The antibody Fv covered a surface of the ISDde3 integrase catalytic region from Flavobacterium beibuense made up of a short loop and the helices around it.

Target sequence: MQKPKVKVNKKNKIQSELKSLKKELANAKLERNILEKCAGCLQALTQVKFEFIDQHLSCFPVKDMCRILNVSTSGYYK

Starting design: VH: EVQLQESGPGLAKPSQTLSLTCSVTGSSDPYDVWNWIRKFPGNKLEYMGYINFKGGTIYNPSLKSQISITRDTSKNHYYLQLNSVTTEDTATYYCARQNGDSTDLDVWGTGTTVTVSS VL: DIVLTQSPASLPVSLGQRATISCRASKSLLIFGDNAVHWYQQKPGQPPKPLIYLVSNLASGVPARFSGSGSGTDFTLNIHPVEEEDAATYYCQHSYEPPTTFGGGTKLEIK

This is the structural model for those sequences.
């Protein structure tokens, strides 16, 4: 059963890489989307970033906005 | 399991203020976002706005001069007020939960119908 | 505001057939398309229920006979094979920018 096992392992490796690349692409698109809608936000005060988050709860998950805007989720929920 | 139930007057007259209550029962995340949506005759949906865990509100710009969303956290109640209603405000009103880790509305109330007529 | 136009408004379909529901956006969502469109199912006397999120991902508990696809301005919900319990009104929604808006709905009827 060695030859089928080796072929299956290569296919699983390619599928795992594809899944990882799709996730990385989705994250890059999300980052671009958030930064485009909040131009100059990375240089803004934390309170301005939290106001952006409050205004976009219908559009982006909180954890993604916090990560991309470089603020903590615990700080936002305070 | 979280359950939502809307209640309201059923009937209102033009120019009155419409007041609705969303009663939340069951275990909920303290950071959930509470939304209001209405369905018009003809089945068209309109997003109205939300209230977040700090009591901050965001409203659909089309409603901004009429709408107010408030809460009573001790009762786990969320309130919708719509001022100066017209017959165009006849609809079924829903409250819906949004978890902060998502953007979809995962739990909805059963809705309360309000008819605005002279 | 972004307008979502669903077609058809009413869709009669026989059991076991394919139902195809279209949602067209008034503005291209292509740059953000993977994160922008959701679908809801509403049966008579019930609240809306999440069906598909982010164009093509099935919500929890949704059968594999439901699928979503699309990009840019054109998005599609497919049901194959159609079952009797699928009689409902279907809504698309965008989360591209505030305010979020819904499509006008498509009523699926079993012949």
């Amino acid at each position: 059963m060695q030859k089928p096992k080796v072929k299956v392992n290569k296919k699983n490796k390619i599928q795992s890489e594809l899944k990882s690349l799709k996730k990385e692409l989705a994250n890059a698109k999300l980052e671009r989307n958030i930064l485009e809608k909040c131009a100059g936000c990375l240089q803004a005060l934390t309170q301005v970033k939290f106001e952006f988050i409050d205004q976009h709860l219908s559009c982006f998950p909180v954890k993604d906005m916090c990560r991309i805007l470089n603020v903590s989720t615990s700080g936002y929920y305070k | 399991e979280v359950q939502l139930q809307e209640s309201g007057p059923g009937l209102a007259k033009p120019s009155q203020t419409l007041s609705l209550t969303c009663s939340v029962t069951g275990s909920s995340d303290p950071y959930d976002v509470w939304n209001w949506i209405r369905k018009f005759p003809g089945n068209k949906l309109e997003y109205m706005g939300y209230i977040n865990f700090k009591g901050g509100t965001i409203y659909n710009p089309s409603l901004k001069s009429q709408i107010s969303i408030t809460r009573d956290t001790s009762k786990n109640h969320y309130y919708l007020q719509l001022n100066s209603v017209t017959t165009e405000d006849t609809a079924t009103y829903y409250c819906a939960r949004q978890n902060g880790d998502s953007t979809d509305l995962d739990v909805w109330g059963t809705g309360t119908t309000v008819t605005v007529s002279s | 505001d972004i307008v979502l136009t669903q077609s058809p408004a009413s869709l009669p379909v026989s059991l076991g057939q394919r139902a195809t529901i279209s949602c067209r956006a008034s503005k291209s969502l292509l740059i953000f398309g993977d994160n922008a469109v959701h679908w809801y199912q509403q049966k008579p006397g019930q609240p809306p229920k999440p069906l598909i999120y982010l164009v093509s991902n099935l919500a929890s508990g949704v059968p594999a006979r439901f699928s979503g696809s699309g990009s840019g301005t054109d998005f599609t919900l497919n049901i194959h094979p159609v079952e009797e319990e699928d009689a409902a009104t279907y809504y698309c929604q965008h989360s591209y920018e505030p305010p979020t808006t819904f499509g006008g709905g498509t009523k699926l009827e079993i012949k």

Numbering is sequential along each chain; binder residues are marked VH or VL, and unmarked residues belong to the target. VH initially lay across Asp54, Gln55, the Leu57 to Pro61 loop, Tyr76 and Tyr77, while VL reached His56, Cys59, Lys29 and Lys37. All structures were models, and any gain, loss or preservation of binding was assessed by computation, without measurement.

## Candidate 1: VH K54R

VH K54R ranked better than the start and became the working design. In CDR-H2, the lysine had hydrogen bonded to the Tyr76 backbone. Arginine kept that bond, packed against Tyr76 and added a salt bridge with Asp54. Its longer reach and flat, charged guanidinium group probably suited a site offering both an acid and an aromatic residue.

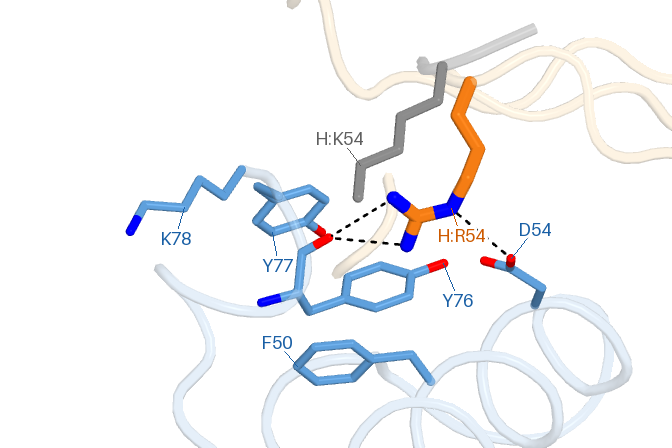
VH K54R near Asp54, Tyr76 and Tyr77, with the old side chain gray, the new one orange and target residues blue. Here and below, any dashes link polar atoms that lie close in one sampled model; the text counts only contacts that most of the models share.

## Candidate 2: VH T103H

VH T103H ranked about level with the working design and was not kept. Like threonine, this CDR-H3 histidine rested on Ser58, Cys59 and Phe60, and it added a hydrogen bond to the Leu57 backbone. Other bonds shifted: VH Asn52 gained one to Tyr76, while VH Arg54 and VH Gly100 lost theirs to the backbones of Tyr76 and Val62. Gains and losses may have cancelled.

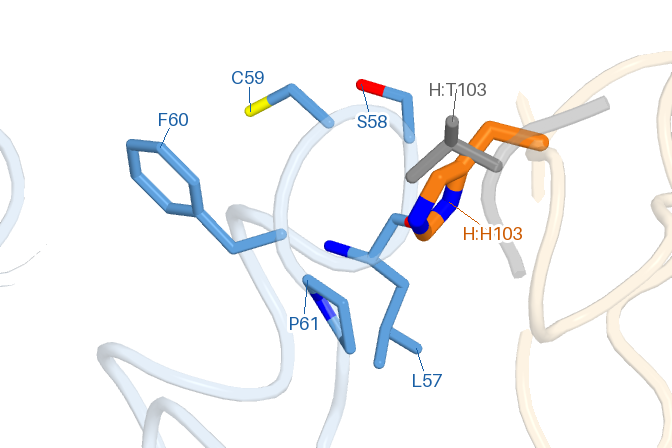
VH T103H beside the loop from Leu57 to Pro61.

## Candidate 3: VH Y31F, VH F53I, VL Y96F

Together, VH Y31F, VH F53I and VL Y96F were computed to be unfavorable and were dropped. VH Phe31 in CDR-H1 spread from Tyr77 onto Val62, Lys63 and Thr73. VH Ile53 retained Tyr77 but lost the Tyr76 contact that phenylalanine had made, and VL position 96 stayed marginal. Losing an aromatic ring beside the tyrosines could have hurt, though no substitution was tested separately.

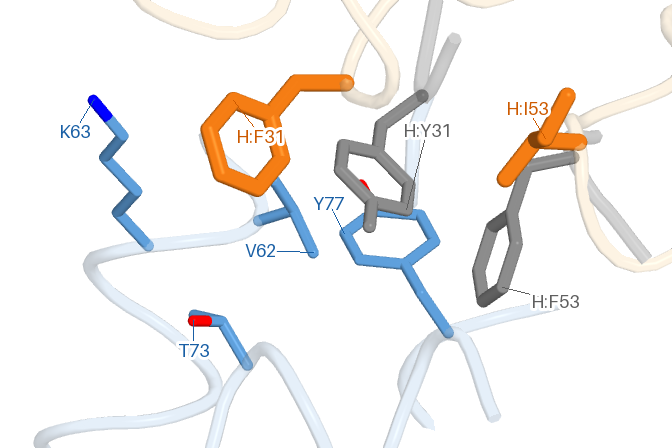
VH Y31F and F53I near Val62, Lys63, Thr73 and Tyr77, with the old binder superimposed on the new pose.

## Candidate 4: VH Q98F, VH D101E, VL E97L

The combination of VH Q98F, VH D101E and VL E97L ranked far worse and was discarded. The complex could not be modelled reliably, so its contacts were unknown. Previously, VH Gln98 had hydrogen bonded to the Leu57 backbone, which a phenylalanine side chain cannot do, while the two acidic residues had only grazed the target. That made VH Q98F a suspect, but an unconfirmed one.

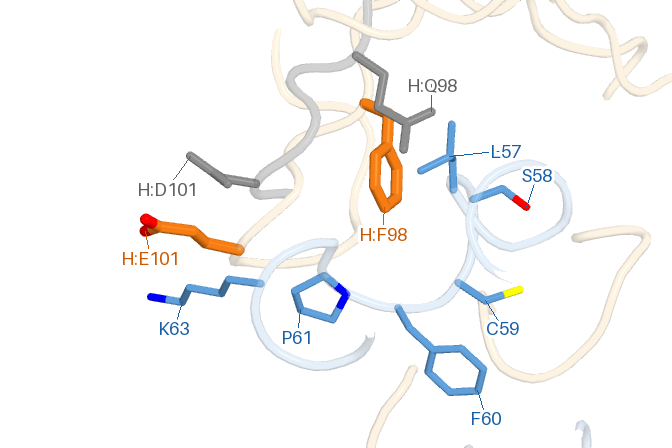
VH Q98F and D101E with the Leu57 to Pro61 loop and Lys63.

## Candidate 5: VH I58N, VH G100W, VL Y96E

VH I58N, VH G100W and VL Y96E were jointly computed to be neutral, leaving the working design unchanged. VH Asn58 added a hydrogen bond to Gln55, where isoleucine had only packed. VH Trp100 lay against Lys63 and Tyr77 but gave up glycine's backbone bond with Val62, and VL Glu96 remained peripheral. The extra bulk and new bonds brought no net predicted gain.

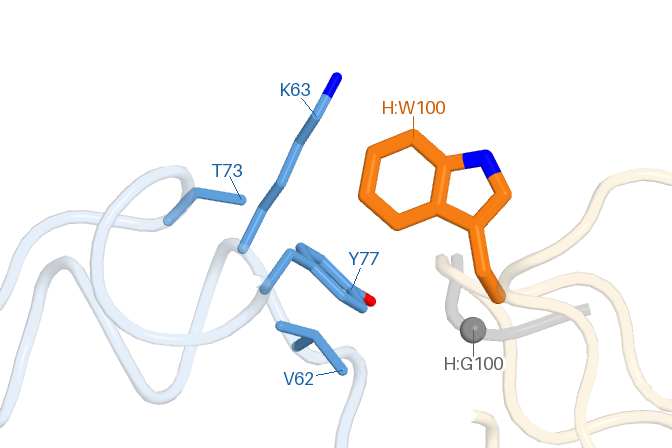
VH G100W near Val62, Lys63, Thr73 and Tyr77.

## Candidate 6: VH D101N

With VH D101N the ranking hardly moved, so aspartate stayed. It had only brushed Pro61 and Lys63, whereas asparagine packed against Lys63 and hydrogen bonded to its backbone. An amide can donate a bond that a carboxylate cannot, but removing a negative charge near lysine may have offset this.

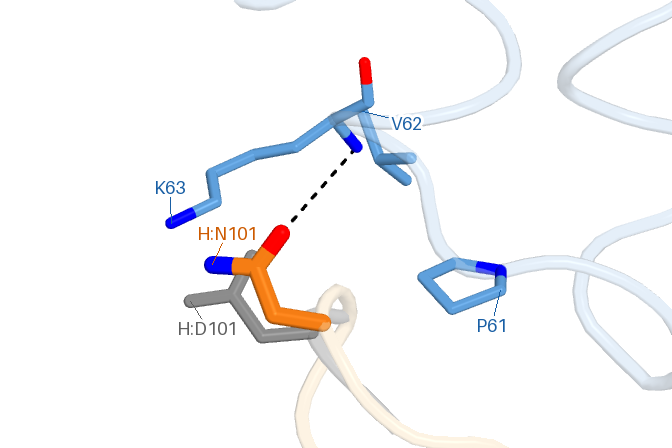
VH D101N beside Pro61, Val62 and Lys63.

## Candidate 7: VH N52P, VH I58V, VL F32G

VH N52P, VH I58V and VL F32G were computed to be favorable as a set, and all entered the working design. VH Pro52 traded asparagine's hydrogen bond to Asp54 for packing there, still touching Leu57. VH Val58 kept the Gln55 contact. In CDR-L1, VL Gly32 gave up phenylalanine's packing on Lys29 and only skimmed that helix.

Nearby, VH Tyr50 gained contact with Asp54 and VH Arg54 with Phe50, while VH Phe53 lost Tyr76. That same loss had accompanied a worse ranking in candidate 3, so it was not decisive by itself. Proline may have stiffened CDR-H2, or glycine may have eased the fit against the helix, but their effects could not be separated.

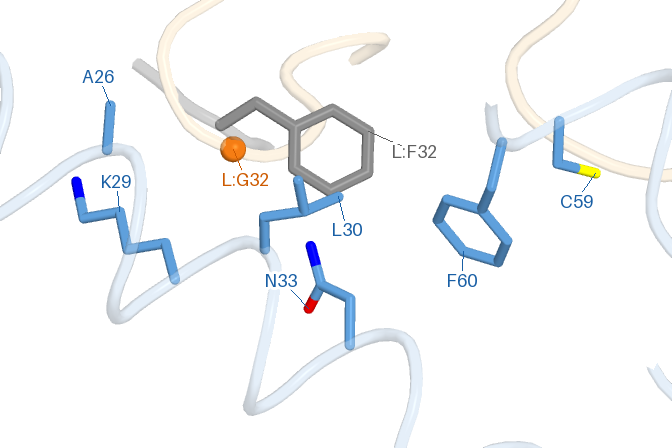
VL F32G near Ala26, Lys29, Leu30, Asn33, Cys59 and Phe60.

## Candidate 8: VL I31L

VL I31L ranked much like the working design and was set aside. Isoleucine had packed against Phe60; leucine, which branches farther from the backbone, merely grazed Asn33. The Phe60 contact from this position therefore appeared dispensable.

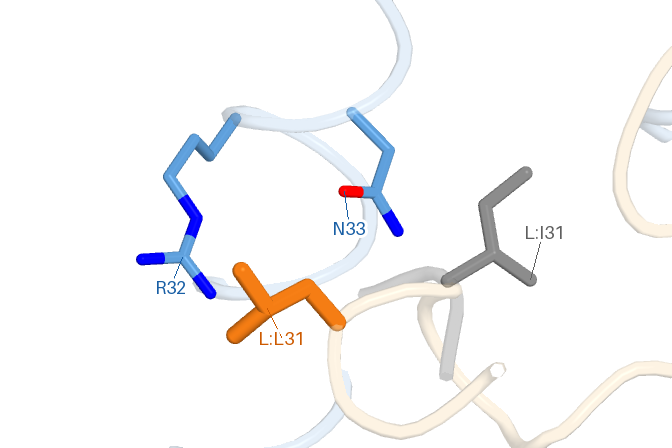
VL I31L near Arg32 and Asn33, with the old binder overlaid on the new pose.

## Candidate 9: VL G33R

Computed to be neutral, VL G33R was not adopted. Arginine turned glycine's faint contact with Ala26 into packing, and VH Gly56 gained a backbone bond to Asp54. The new charge found no salt bridge partner, which may explain why such a large addition mattered so little.

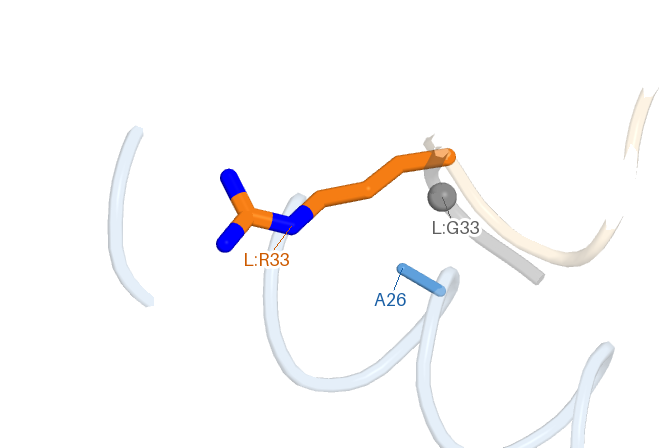
VL G33R next to Ala26.

## Candidate 10: VH T103H

VH T103H, tried now on the background from candidate 7, ranked better and joined the working design. Histidine kept threonine's contacts with Ser58, Cys59 and Phe60, extended to Pro61 and hydrogen bonded to the Phe60 backbone. This came despite VH Val33 leaving Leu57 and VH Gly100 losing its bond with Val62.

In candidate 2, the same histidine had bonded to Leu57 instead, without a gain. The intervening substitutions may have let its ring, which can both pack and hydrogen bond, sit more fully along the loop.

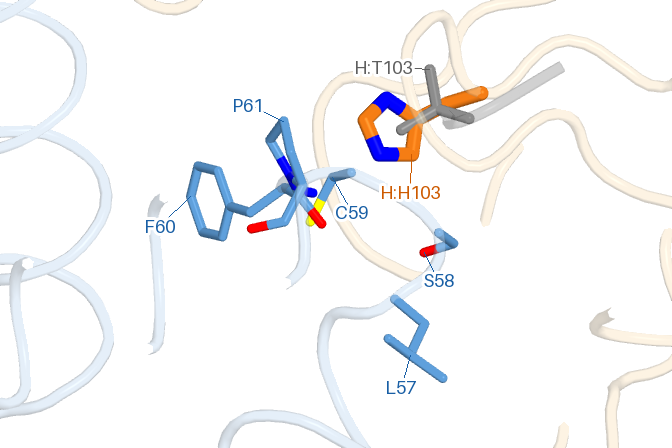
VH T103H with Leu57, Ser58, Cys59, Phe60 and Pro61.

## Candidate 11: VL I31V

VL I31V ranked neither better nor worse, and isoleucine remained. Valine, also beta-branched but one carbon smaller, preserved the packing on Phe60. Together with the leucine result, this suggested a position tolerant of different aliphatic shapes.

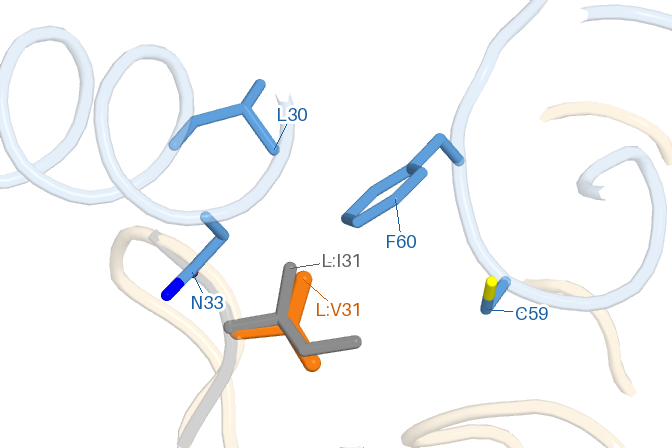
VL I31V near Leu30, Asn33, Cys59 and Phe60.

## Candidate 12: VH G100L

The computed effect of VH G100L was negligible, and it was not carried forward. Glycine by now only skirted Pro61, and leucine made just glancing contact with Leu57 and Pro61, although VH Gln98 picked up Ser58. There seemed to be no pocket here for leucine to fill.

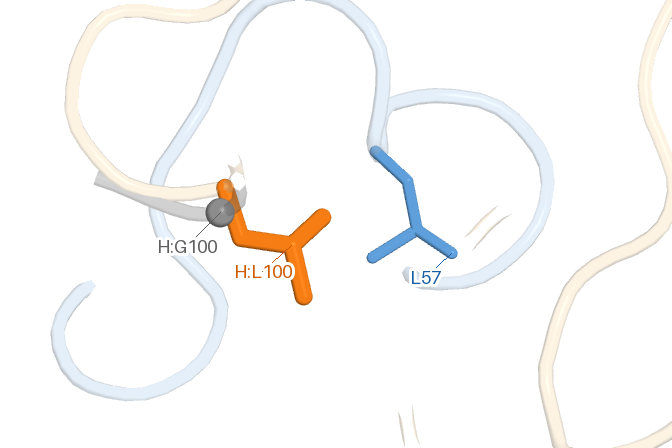
VH G100L near Leu57.

## Candidate 13: VL L30V

VL L30V left the ranking essentially unchanged and was passed over. Leucine had lightly touched Lys29 and Asn33, and the shorter valine brushed only Asn33. At this edge of the interface there was probably little to lose.

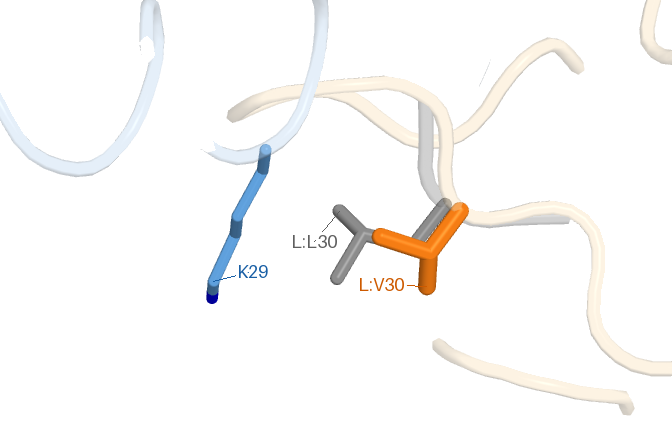
VL L30V near Lys29.

## Candidate 14: VH Y50F, VH P52I, VL T100S

VH Y50F with VH P52I and VL T100S was computed to be strongly unfavorable, so the working design stood. VH Tyr50 had hydrogen bonded to the backbones of Asp54 and Leu57. Phenylalanine, lacking the hydroxyl, lost those bonds while packing on Leu57 and Ser58. VH Ile52 touched the same residues as proline, and VL Ser100 lost threonine's faint contact with Ser58.

VL Gly32 also lost a backbone bond to Asn33, and VL Pro98 left His56, though VH Phe53 regained Tyr76. The missing hydroxyl was a plausible cause, since backbone groups covered without a partner are costly, but the other substitutions could have contributed.

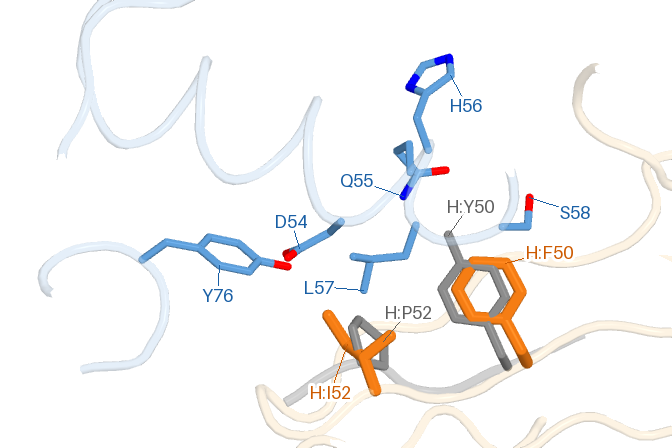
VH Y50F and P52I beside Asp54 to Ser58 and Tyr76.

## Candidate 15: VH V58N

On its own, VH V58N ranked about the same, and valine was retained. As in candidate 5, asparagine both packed against Gln55 and hydrogen bonded to it. VH Tyr50 and VH Gly56 gained bonds nearby too. These may simply have replaced bonds to water, yielding little overall.

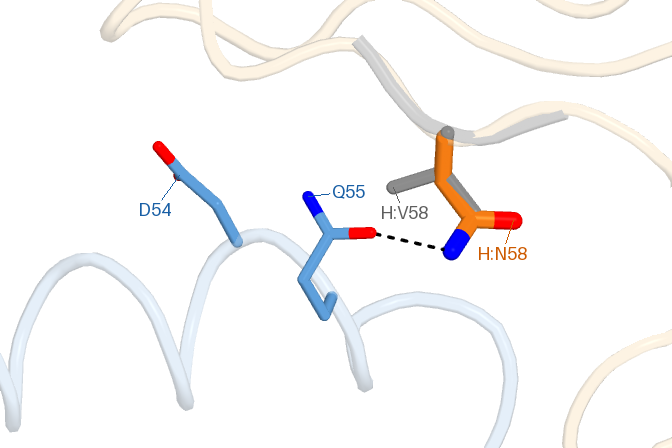
VH V58N next to Asp54 and Gln55.

## Candidate 16: VH G56S

VH G56S was computed to make little difference and was left out. Serine packed against Asp54, which glycine had scarcely reached, but formed no hydrogen bond. This part of CDR-H2 apparently had room for a small side chain without needing one.

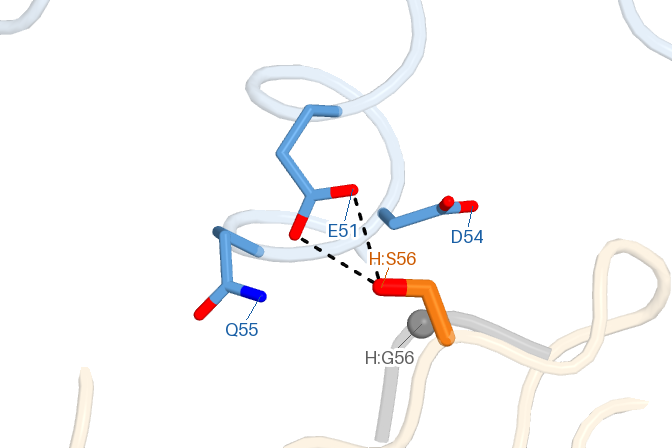
VH G56S near Glu51, Asp54 and Gln55.

## Candidate 17: VL P98T

VL P98T ranked on a par with the working design and was not taken up. In CDR-L3, proline's packing on His56 gave way to a hydrogen bond from threonine to Ser58, while VH Tyr50 and VH Gly56 added contacts. The polar and nonpolar arrangements seemed to serve about equally well.

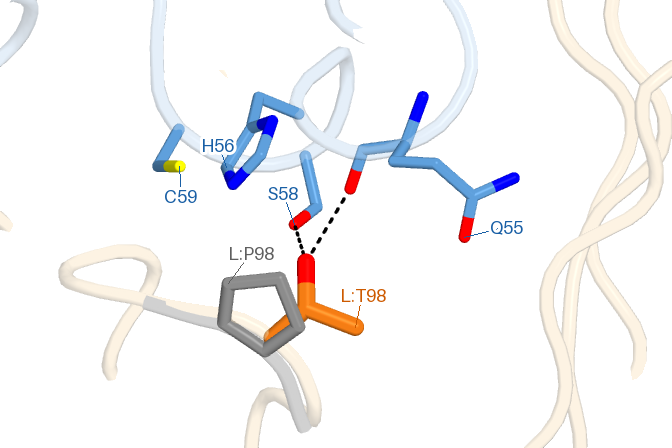
VL P98T near Gln55, His56, Ser58 and Cys59.

## What the predictions favored

The best design was candidate 10, carrying VH N52P, K54R, I58V and T103H plus VL F32G. It ranked far better than the start, with moderate confidence in its predicted interface.

Final design: VH: EVQLQESGPGLAKPSQTLSLTCSVTGSSDPYDVWNWIRKFPGNKLEYMGYIPFRGGTVYNPSLKSQISITRDTSKNHYYLQLNSVTTEDTATYYCARQNGDSHDLDVWGTGTTVTVSS VL: DIVLTQSPASLPVSLGQRATISCRASKSLLIGGDNAVHWYQQKPGQPPKPLIYLVSNLASGVPARFSGSGSGTDFTLNIHPVEEEDAATYYCQHSYEPPTTFGGGTKLEIK

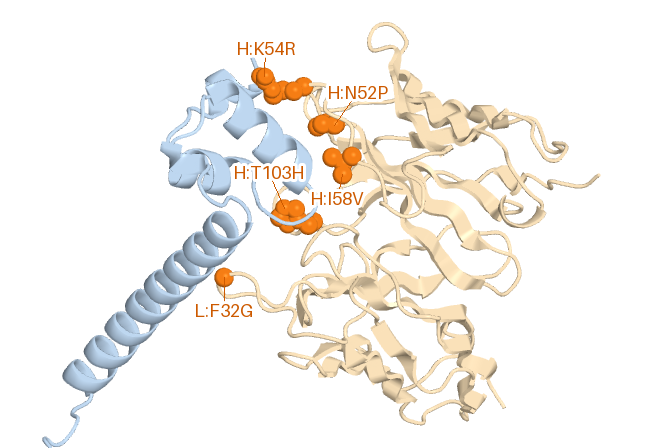
The whole final complex, with the target pale blue, the binder pale orange and side chains that differ from the start as orange spheres.

The predictions favored side chains that covered the Asp54 to Pro61 stretch while hydrogen bonding to its backbone: tyrosine at VH 50, glutamine at VH 98 and, once the changes from candidate 7 were present, histidine at VH 103. They also preferred arginine to lysine at VH 54. In the final model it bonded to Gln47 and the Tyr76 backbone and packed on Phe50 and Tyr76, without its earlier salt bridge, so its versatility may have mattered most.

Around this core, aromatic VH Tyr31 and VH Phe53 covered Tyr77, and compact VH Pro52 and VH Val58 fitted against Asp54, Leu57 and Gln55. VL Gly32 bonded to Asn33 through its backbone, and acidic VL Glu97 paired with Lys37. These residues were never shown to be individually necessary.

Extra bulk or hydrogen bonds at the margins earned little in the models. The main thing to avoid appeared to be replacing VH Tyr50 or VH Gln98 with a nonpolar side chain: both of the steepest predicted losses included such a substitution, although always alongside other changes.